# Mutating a minibinder against a NifU family protein

The target is a NifU family protein from Chloroflexota, possibly a single domain of it.

Target sequence: MTDQTTTDEQRLKDLLQNISSYMEQYHNGWVKYVEFDGKVLKVQLGGACNGCDLTQTTLNGWIAGTIKPFFPQIESVEAV

Starting minibinder sequence: MSKEMRAMGRELLAMAYQVKGMGSEKEIKRLAEEAVETMSDEEIIRHGEEAVEILAKIAESERDMMNLAILRNTLNEFKAMVANQ

Here is the predicted structure of the unmutated complex.
Amino acid sequence: MTDQTTTDEQRLKDLLQNISSYMEQYHNGWVKYVEFDGKVLKVQLGGACNGCDLTQTTLNGWIAGTIKPFFPQIESVEAV
Amino acid sequence: MSKEMRAMGRELLAMAYQVKGMGSEKEIKRLAEEAVETMSDEEIIRHGEEAVEILAKIAESERDMMNLAILRNTLNEFKAMVANQ
Repeated sequence: MTDQTTTDEQRLKDLLQNISSYMEQYHNGWVKYVEFDGKVLKVQLGGACNGCDLTQTTLNGWIAGTIKPFFPQIESVEAV
Repeated sequence: MSKEMRAMGRELLAMAYQVKGMGSEKEIKRLAEEAVETMSDEEIIRHGEEAVEILAKIAESERDMMNLAILRNTLNEFKAMVANQ
């Protein structure tokens, strides 16, 4: 039986770390956790992703969609 | 194909090629960059779907499940872009 004491914040940080590792490997970009209010996840984006071919809106949506299966209460991702 | 759609397609191909073991990370990035310029949208989607099938059969670790989620979401984003053309 898996220990379920991990906080929402820690789970989101772990998920974002995995996404950031992918972004660093293939995009020369990164994403970091900023805060989560229970519905909106705020992140910081950096590296080549600030000038890449994807718009920030598309990138935020891609992050949200990737997280959604693991964290269904998320409504949106916003970059700060 | 828009710049944004090309970028998403390139990513999808890179992920698919990595799942299929088609080279080093650097070689896979180059292959995906070349292929997105010549492949049809349908071929790109097919590569993504094949990669999802492969990875879904073998994924066990938390990292594997995250990689599968990234792949599935990237495939879905590309499909949505194709549908909105």

All structures here are computed, and every verdict on binding comes from assessing those models, not from measurement.

## Step 1: E4→N and I70→F

The variant with E4→N and I70→F is predicted to be a far worse binder than the parent sequence. In the parent, E4 of helix 1 hydrogen-bonds to the target's T55 and T58 and lies against its L54, while I70 of helix 4 rests on the target's Y22 and T66. The variant yields no reliable model of the complex, so lost charge and added bulk cannot be judged separately. Neither mutation is kept.

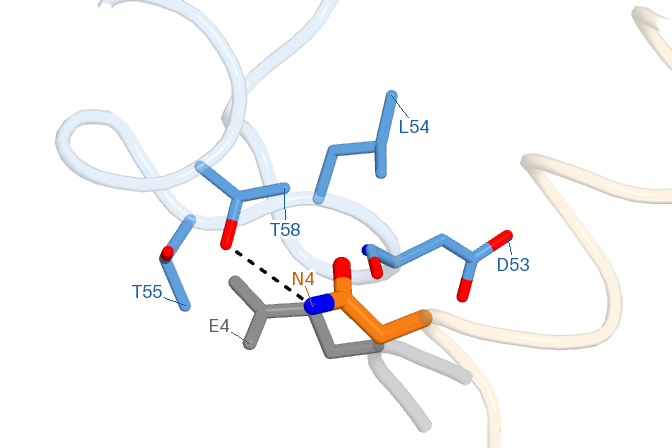
The binder's E4→N near the target's D53, L54, T55 and T58, with the old side chain gray, the new one orange and target residues blue. In every panel, a dashed line is a polar contact in that particular model; the description keeps to bonds found in a majority of the models.

## Step 2: E11→K and Q18→N

E11→K with Q18→N brings a large loss of predicted affinity. In helix 1, E11 hydrogen-bonds to the target's Y22 and H27. Lysine, which cannot accept hydrogen bonds, merely leans on the target's H27 and W62. The shorter N18 also loses the hydrogen bond from Q18 to the target's Y26. Both mutations are dropped.

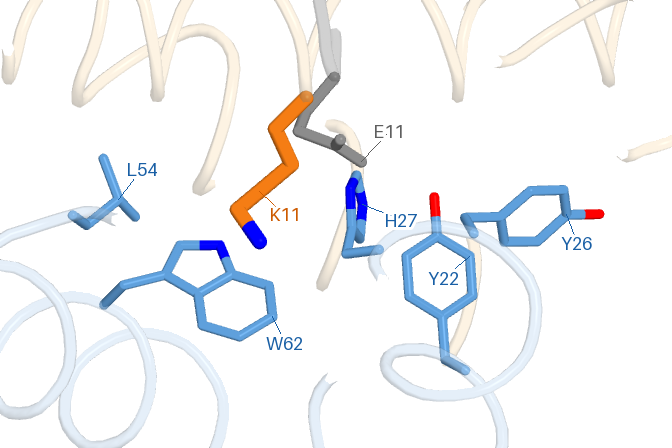
The binder's E11→K with the target's Y22, Y26, H27, L54 and W62.

## Step 3: I70→V

Introducing I70→V lowers the binder's modelled affinity. Valine touches the target's W62 in place of Y22 and T66, and a new contact between the binder's A14 and the target's Y26 does not compensate. The smaller side chain probably underfills this largely aromatic site, and isoleucine stays.

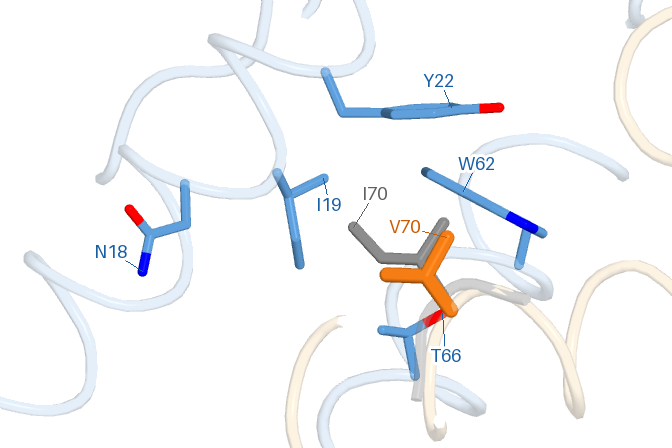
The binder's I70→V among the target's N18, I19, Y22, W62 and T66.

## Step 4: E4→K and A69→I

Together, E4→K and A69→I severely impair predicted binding. Lysine reverses the charge facing the target's T55 and T58, and isoleucine enlarges a helix 4 residue that already meets the target's F70. Either could be disruptive, but the binder's placement is too uncertain to tell. The parent sequence stands.

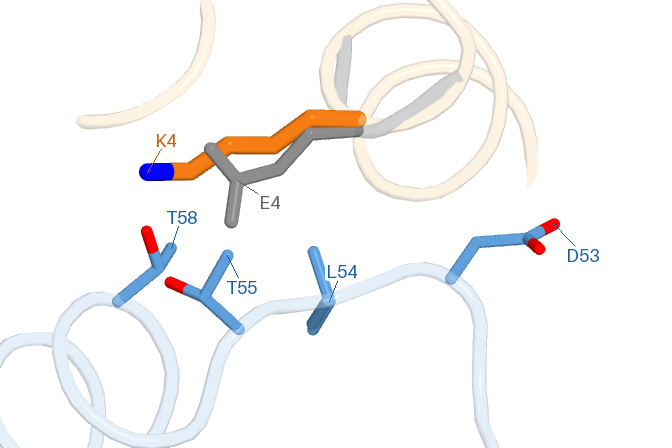
The binder's E4→K, with the variant laid onto the earlier design's pose, beside the target's D53, L54, T55 and T58.

## Step 5: E11→Q and I70→Q

With E11→Q and I70→Q, the binder is expected to grip the target far less well. One mutation neutralizes the partner of the target's Y22 and H27, and the other puts a polar amide where a hydrocarbon met the target's Y22 and T66. No dependable bound arrangement emerges to show which matters, and both are discarded.

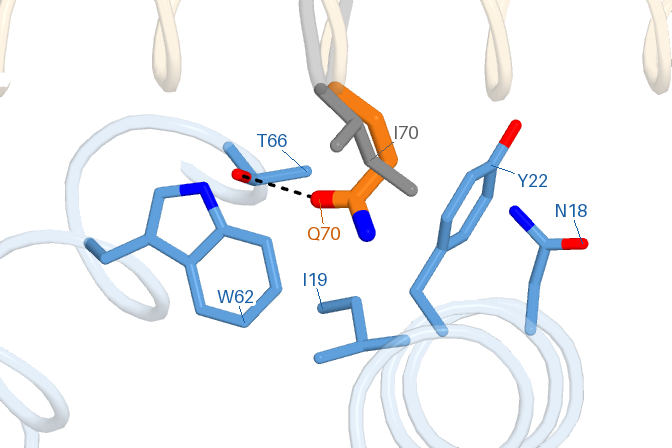
The binder's I70→Q with the target's N18, I19, Y22, W62 and T66.

## Step 6: K3→R

Compared with the parent sequence, the binder carrying K3→R shows essentially no change in computed affinity. K3, near the start of helix 1, only grazes D53 in a target loop. Arginine settles against that aspartate but forms no salt bridge, and the closer contact appears to add little. The mutation is not adopted here.

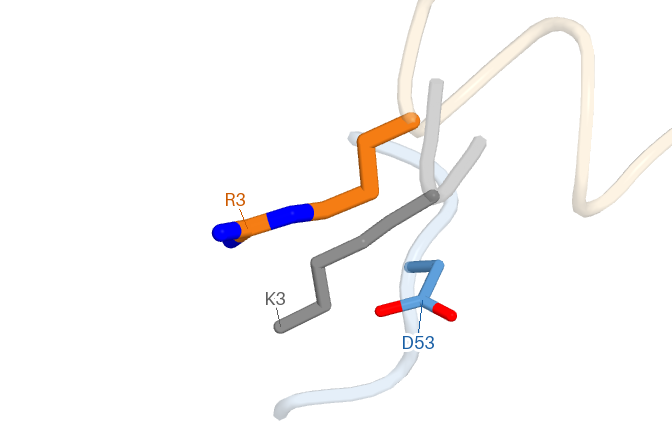
The binder's K3→R beside the target's D53.

## Step 7: A14→S and M81→T

The variant with A14→S and M81→T is a much poorer binder in the prediction. Position 14 has no lasting target contact before or after, and threonine gives up only the faint touch of M81 on the target's T58. The binder's M8 also leaves the target's L54. These small changes hardly explain the result, though serine and threonine both favor helices less than the residues they replace. Neither is retained.

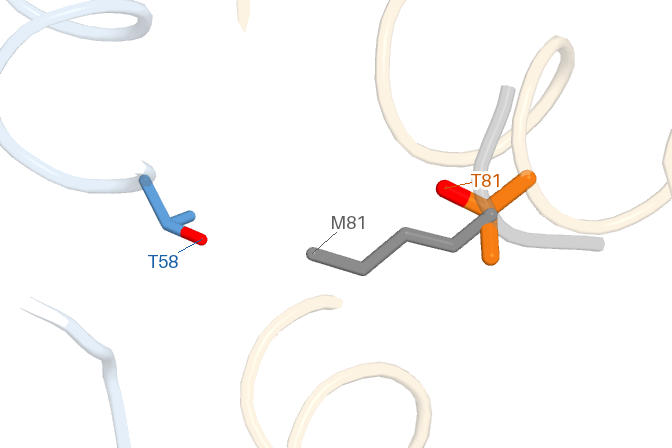
The binder's M81→T near the target's T58.

## Step 8: E25→P and N73→G

Predicted affinity falls steeply with E25→P and N73→G. In helix 2, proline abandons the hydrogen bond from E25 to the target's Q25. In helix 4, N73 hydrogen-bonds to the target's W62 backbone and T66 and lies over its G65, whereas glycine scarcely reaches them. The binder's M66 also loses the target's F70. Both new residues can destabilize helices, so either may contribute, and both are set aside.

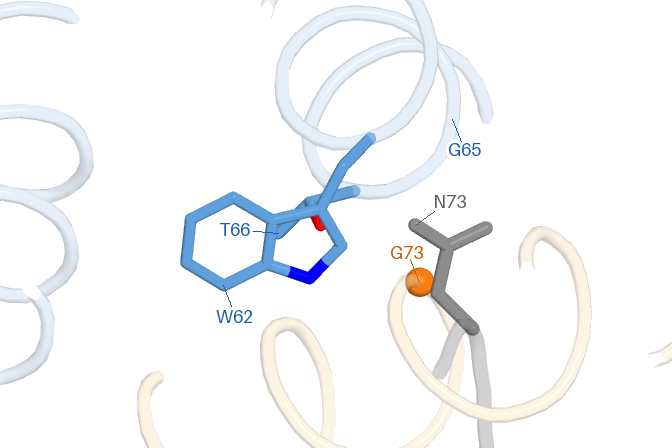
The binder's N73→G facing the target's W62, G65 and T66.

## Step 9: E4→Q

Introducing E4→Q reduces the affinity computed for the target. Glutamine preserves the hydrogen bonds to the target's T55 and T58, including that to the T55 backbone, but no longer nestles against T58. Since the two side chains are nearly the same size, the result suggests that charge matters: a carboxylate generally accepts stronger hydrogen bonds than an amide. Glutamate remains.

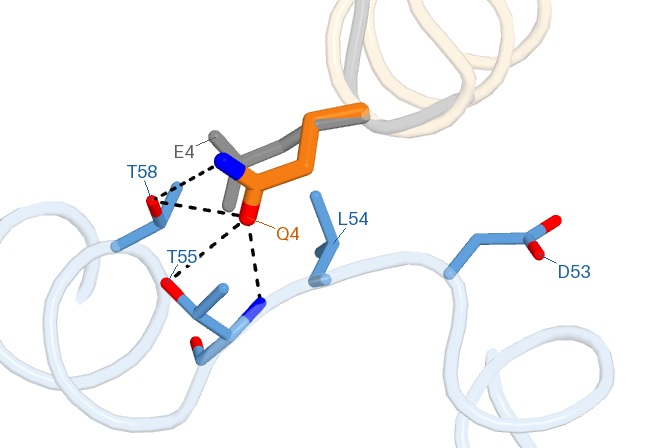
The binder's E4→Q with the target's D53, L54, T55 and T58.

## Step 10: K3→R and E25→I

In combination, K3→R and E25→I improve predicted binding. R3 now forms a salt bridge with the target's D53. I25 trades the hydrogen bond to the target's Q25 for nonpolar contact with both Q25 and Y26, while the binder's M66 lets go of the target's L15. Because K3→R alone changed little, isoleucine against the tyrosine ring is a plausible source of the gain, although the new salt bridge may share in it. Both mutations enter the parent sequence.

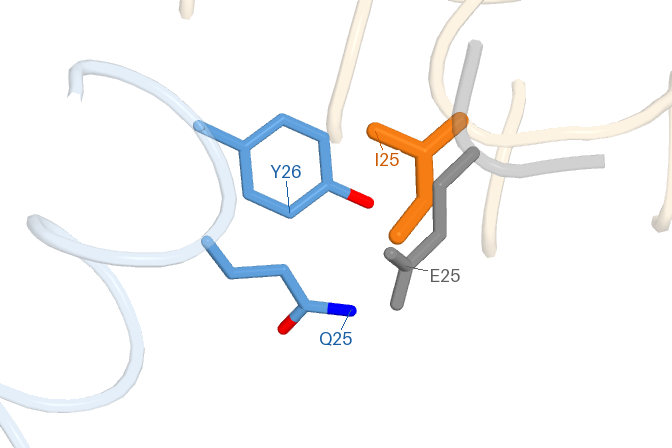
The binder's E25→I beside the target's Q25 and Y26.

## Step 11: E4→M and I70→L

With E4→M and I70→L, the modelled grip on the target is far weaker. Methionine keeps contact with the target's L54 but forfeits the hydrogen bonds to T55 and T58. Leucine touches the target's Y22, W62 and T66, where I70 in this parent meets only Y22, and the binder's M66 regains the target's L15. The lost hydrogen bonds are the likelier cause, though the pairing leaves that unproven. Neither mutation goes forward.

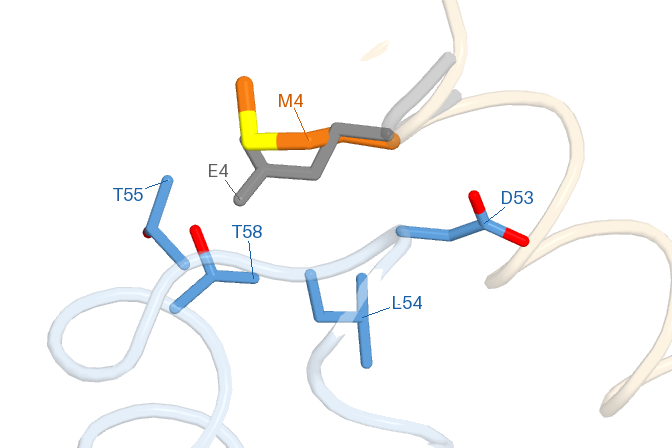
The binder's E4→M near the target's D53, L54, T55 and T58.

## Step 12: Q18→N

Relative to the parent sequence, Q18→N leaves predicted affinity about level. Glutamine lies against the target's Y26 and hydrogen-bonds to it, while asparagine only brushes it. That bond therefore seems dispensable, which points to E11→K as the main liability in step 2, although the parent has since changed. Q18 stays.

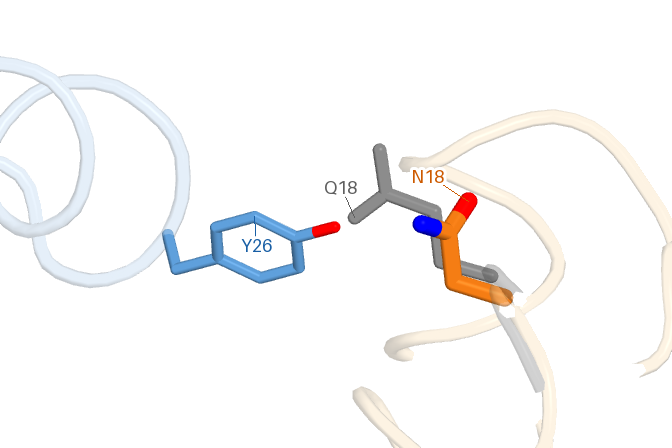
The binder's Q18→N next to the target's Y26.

## Step 13: E4→D

The E4→D variant is predicted to be a better binder than the parent sequence. Aspartate meets the target's L54, T55 and T58 and makes the same hydrogen bonds as glutamate, so the contacts do not explain the gain. A shorter side chain may hold the carboxylate in place at a lower cost in flexibility. D4 is carried forward.

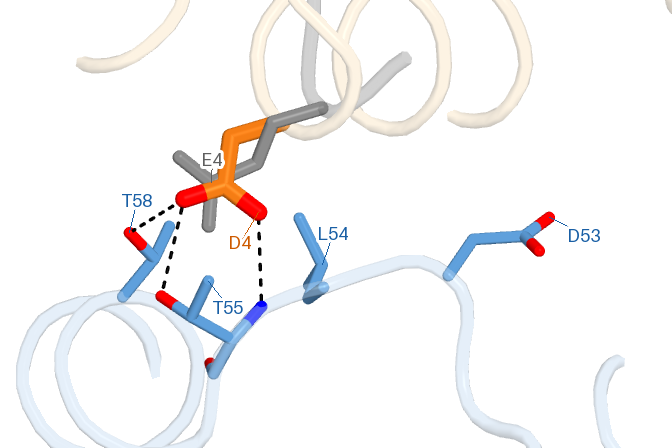
The binder's E4→D with the target's D53, L54, T55 and T58.

## Step 14: Q18→K and I70→M

Q18→K with I70→M gives a gain in computed affinity. Position 18 only skims the target's Y26 before and after. I70 in this parent touches the target's Y22 and W62, and methionine adds T66. Its long, flexible chain may fit this site better, in keeping with the loss seen for the smaller valine, but neither mutation is tested alone. Both join the parent sequence.

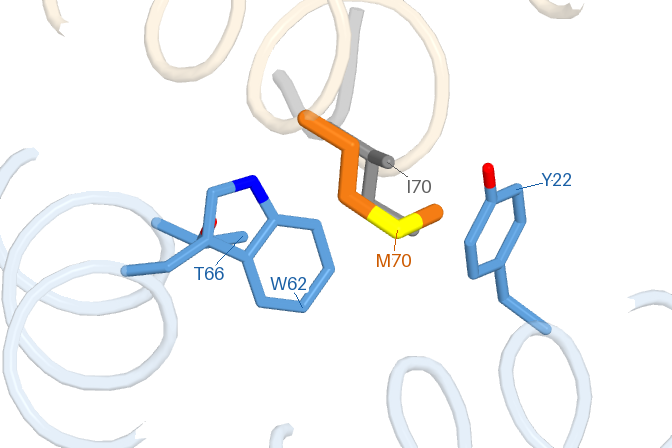
The binder's I70→M among the target's Y22, W62 and T66.

## Step 15: D4→S and R10→N

Introducing D4→S and R10→N sharply lowers expected affinity. Serine loses the hydrogen bonds to the target's T55 and T58, and asparagine gives up the salt bridge that R10, also in helix 1, makes with the target's D53. The binder's R3 loses its hydrogen bond to that aspartate's backbone too. New contacts from the binder's E11 and K18 to the target's Y22 and Y26, respectively, do not offset these losses. Both mutations loosen contact with the same loop, so neither can be singled out, and both are dropped.

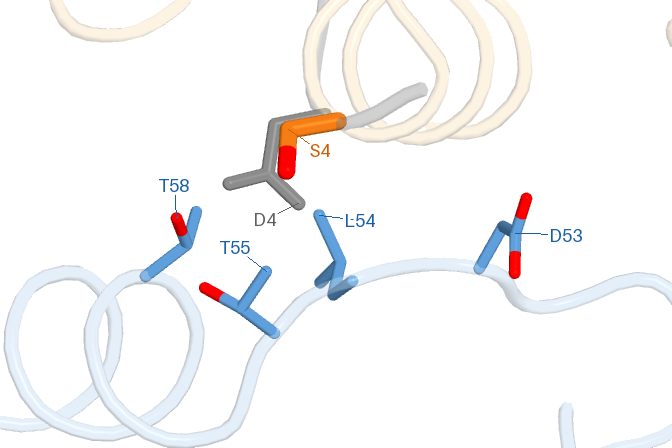
The binder's D4→S near the target's D53, L54, T55 and T58.

## Step 16: A7→E and N73→G

A7→E and N73→G together greatly impair modelled binding. In helix 1, A7 fits against the target's D53 and L54. Glutamate brings a negative charge close to that aspartate, and the binder's R3 and R10 lose their polar links to it. Glycine again removes the hydrogen bonds of N73 to the target's W62 and T66. Added contacts from the binder's E11, E77 and M81 do not rescue the variant. Repulsion and lost bonds may both contribute, and the parent sequence is unchanged.

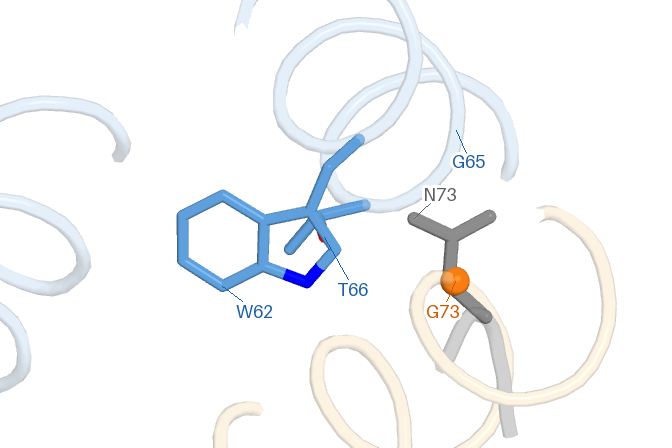
The binder's N73→G opposite the target's W62, G65 and T66.

## What this target asks of a binder

The best design overall is that of step 14, carrying K3→R, E4→D, Q18→K, E25→I and I70→M. Its interface is modelled with confidence, and it is predicted to bind far better than the starting design.

Final sequence: MSRDMRAMGRELLAMAYKVKGMGSIKEIKRLAEEAVETMSDEEIIRHGEEAVEILAKIAESERDMMNLAMLRNTLNEFKAMVANQ

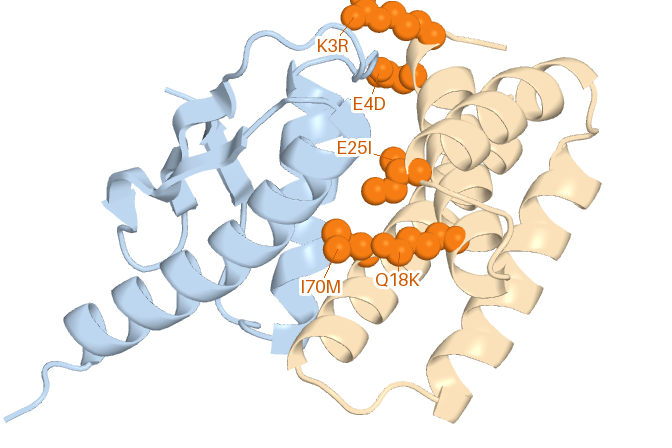
The final complex, with the target pale blue, the binder pale orange and side chains that differ from the start as orange spheres.

Most clearly, the predictions favor a carboxylate at binder position 4, preferably aspartate, to hydrogen-bond with the target's T55 and T58. Around the target's D53 they favor arginines at binder positions 3 and 10 and a small, uncharged residue at 7, with the binder's M8 covering the target's L54.

Across the target's helices, they favor nonpolar side chains against aromatic rings: the binder's M70 on Y22 and W62, and its I25 on Y26. The binder's M15, M66 and A69 add contact with the target's Y22 or F70. Among polar partners, the binder's E11 serves the target's Y22 and H27, and its N73 and T74 serve W62. Binder position 18 appears tolerant.

The predictions disfavor neutralizing position 4 or shrinking position 70 to valine. On the weaker evidence of paired mutations, they also argue against lysine at 11, an acid near the target's D53, glycine at 73 and proline at 25.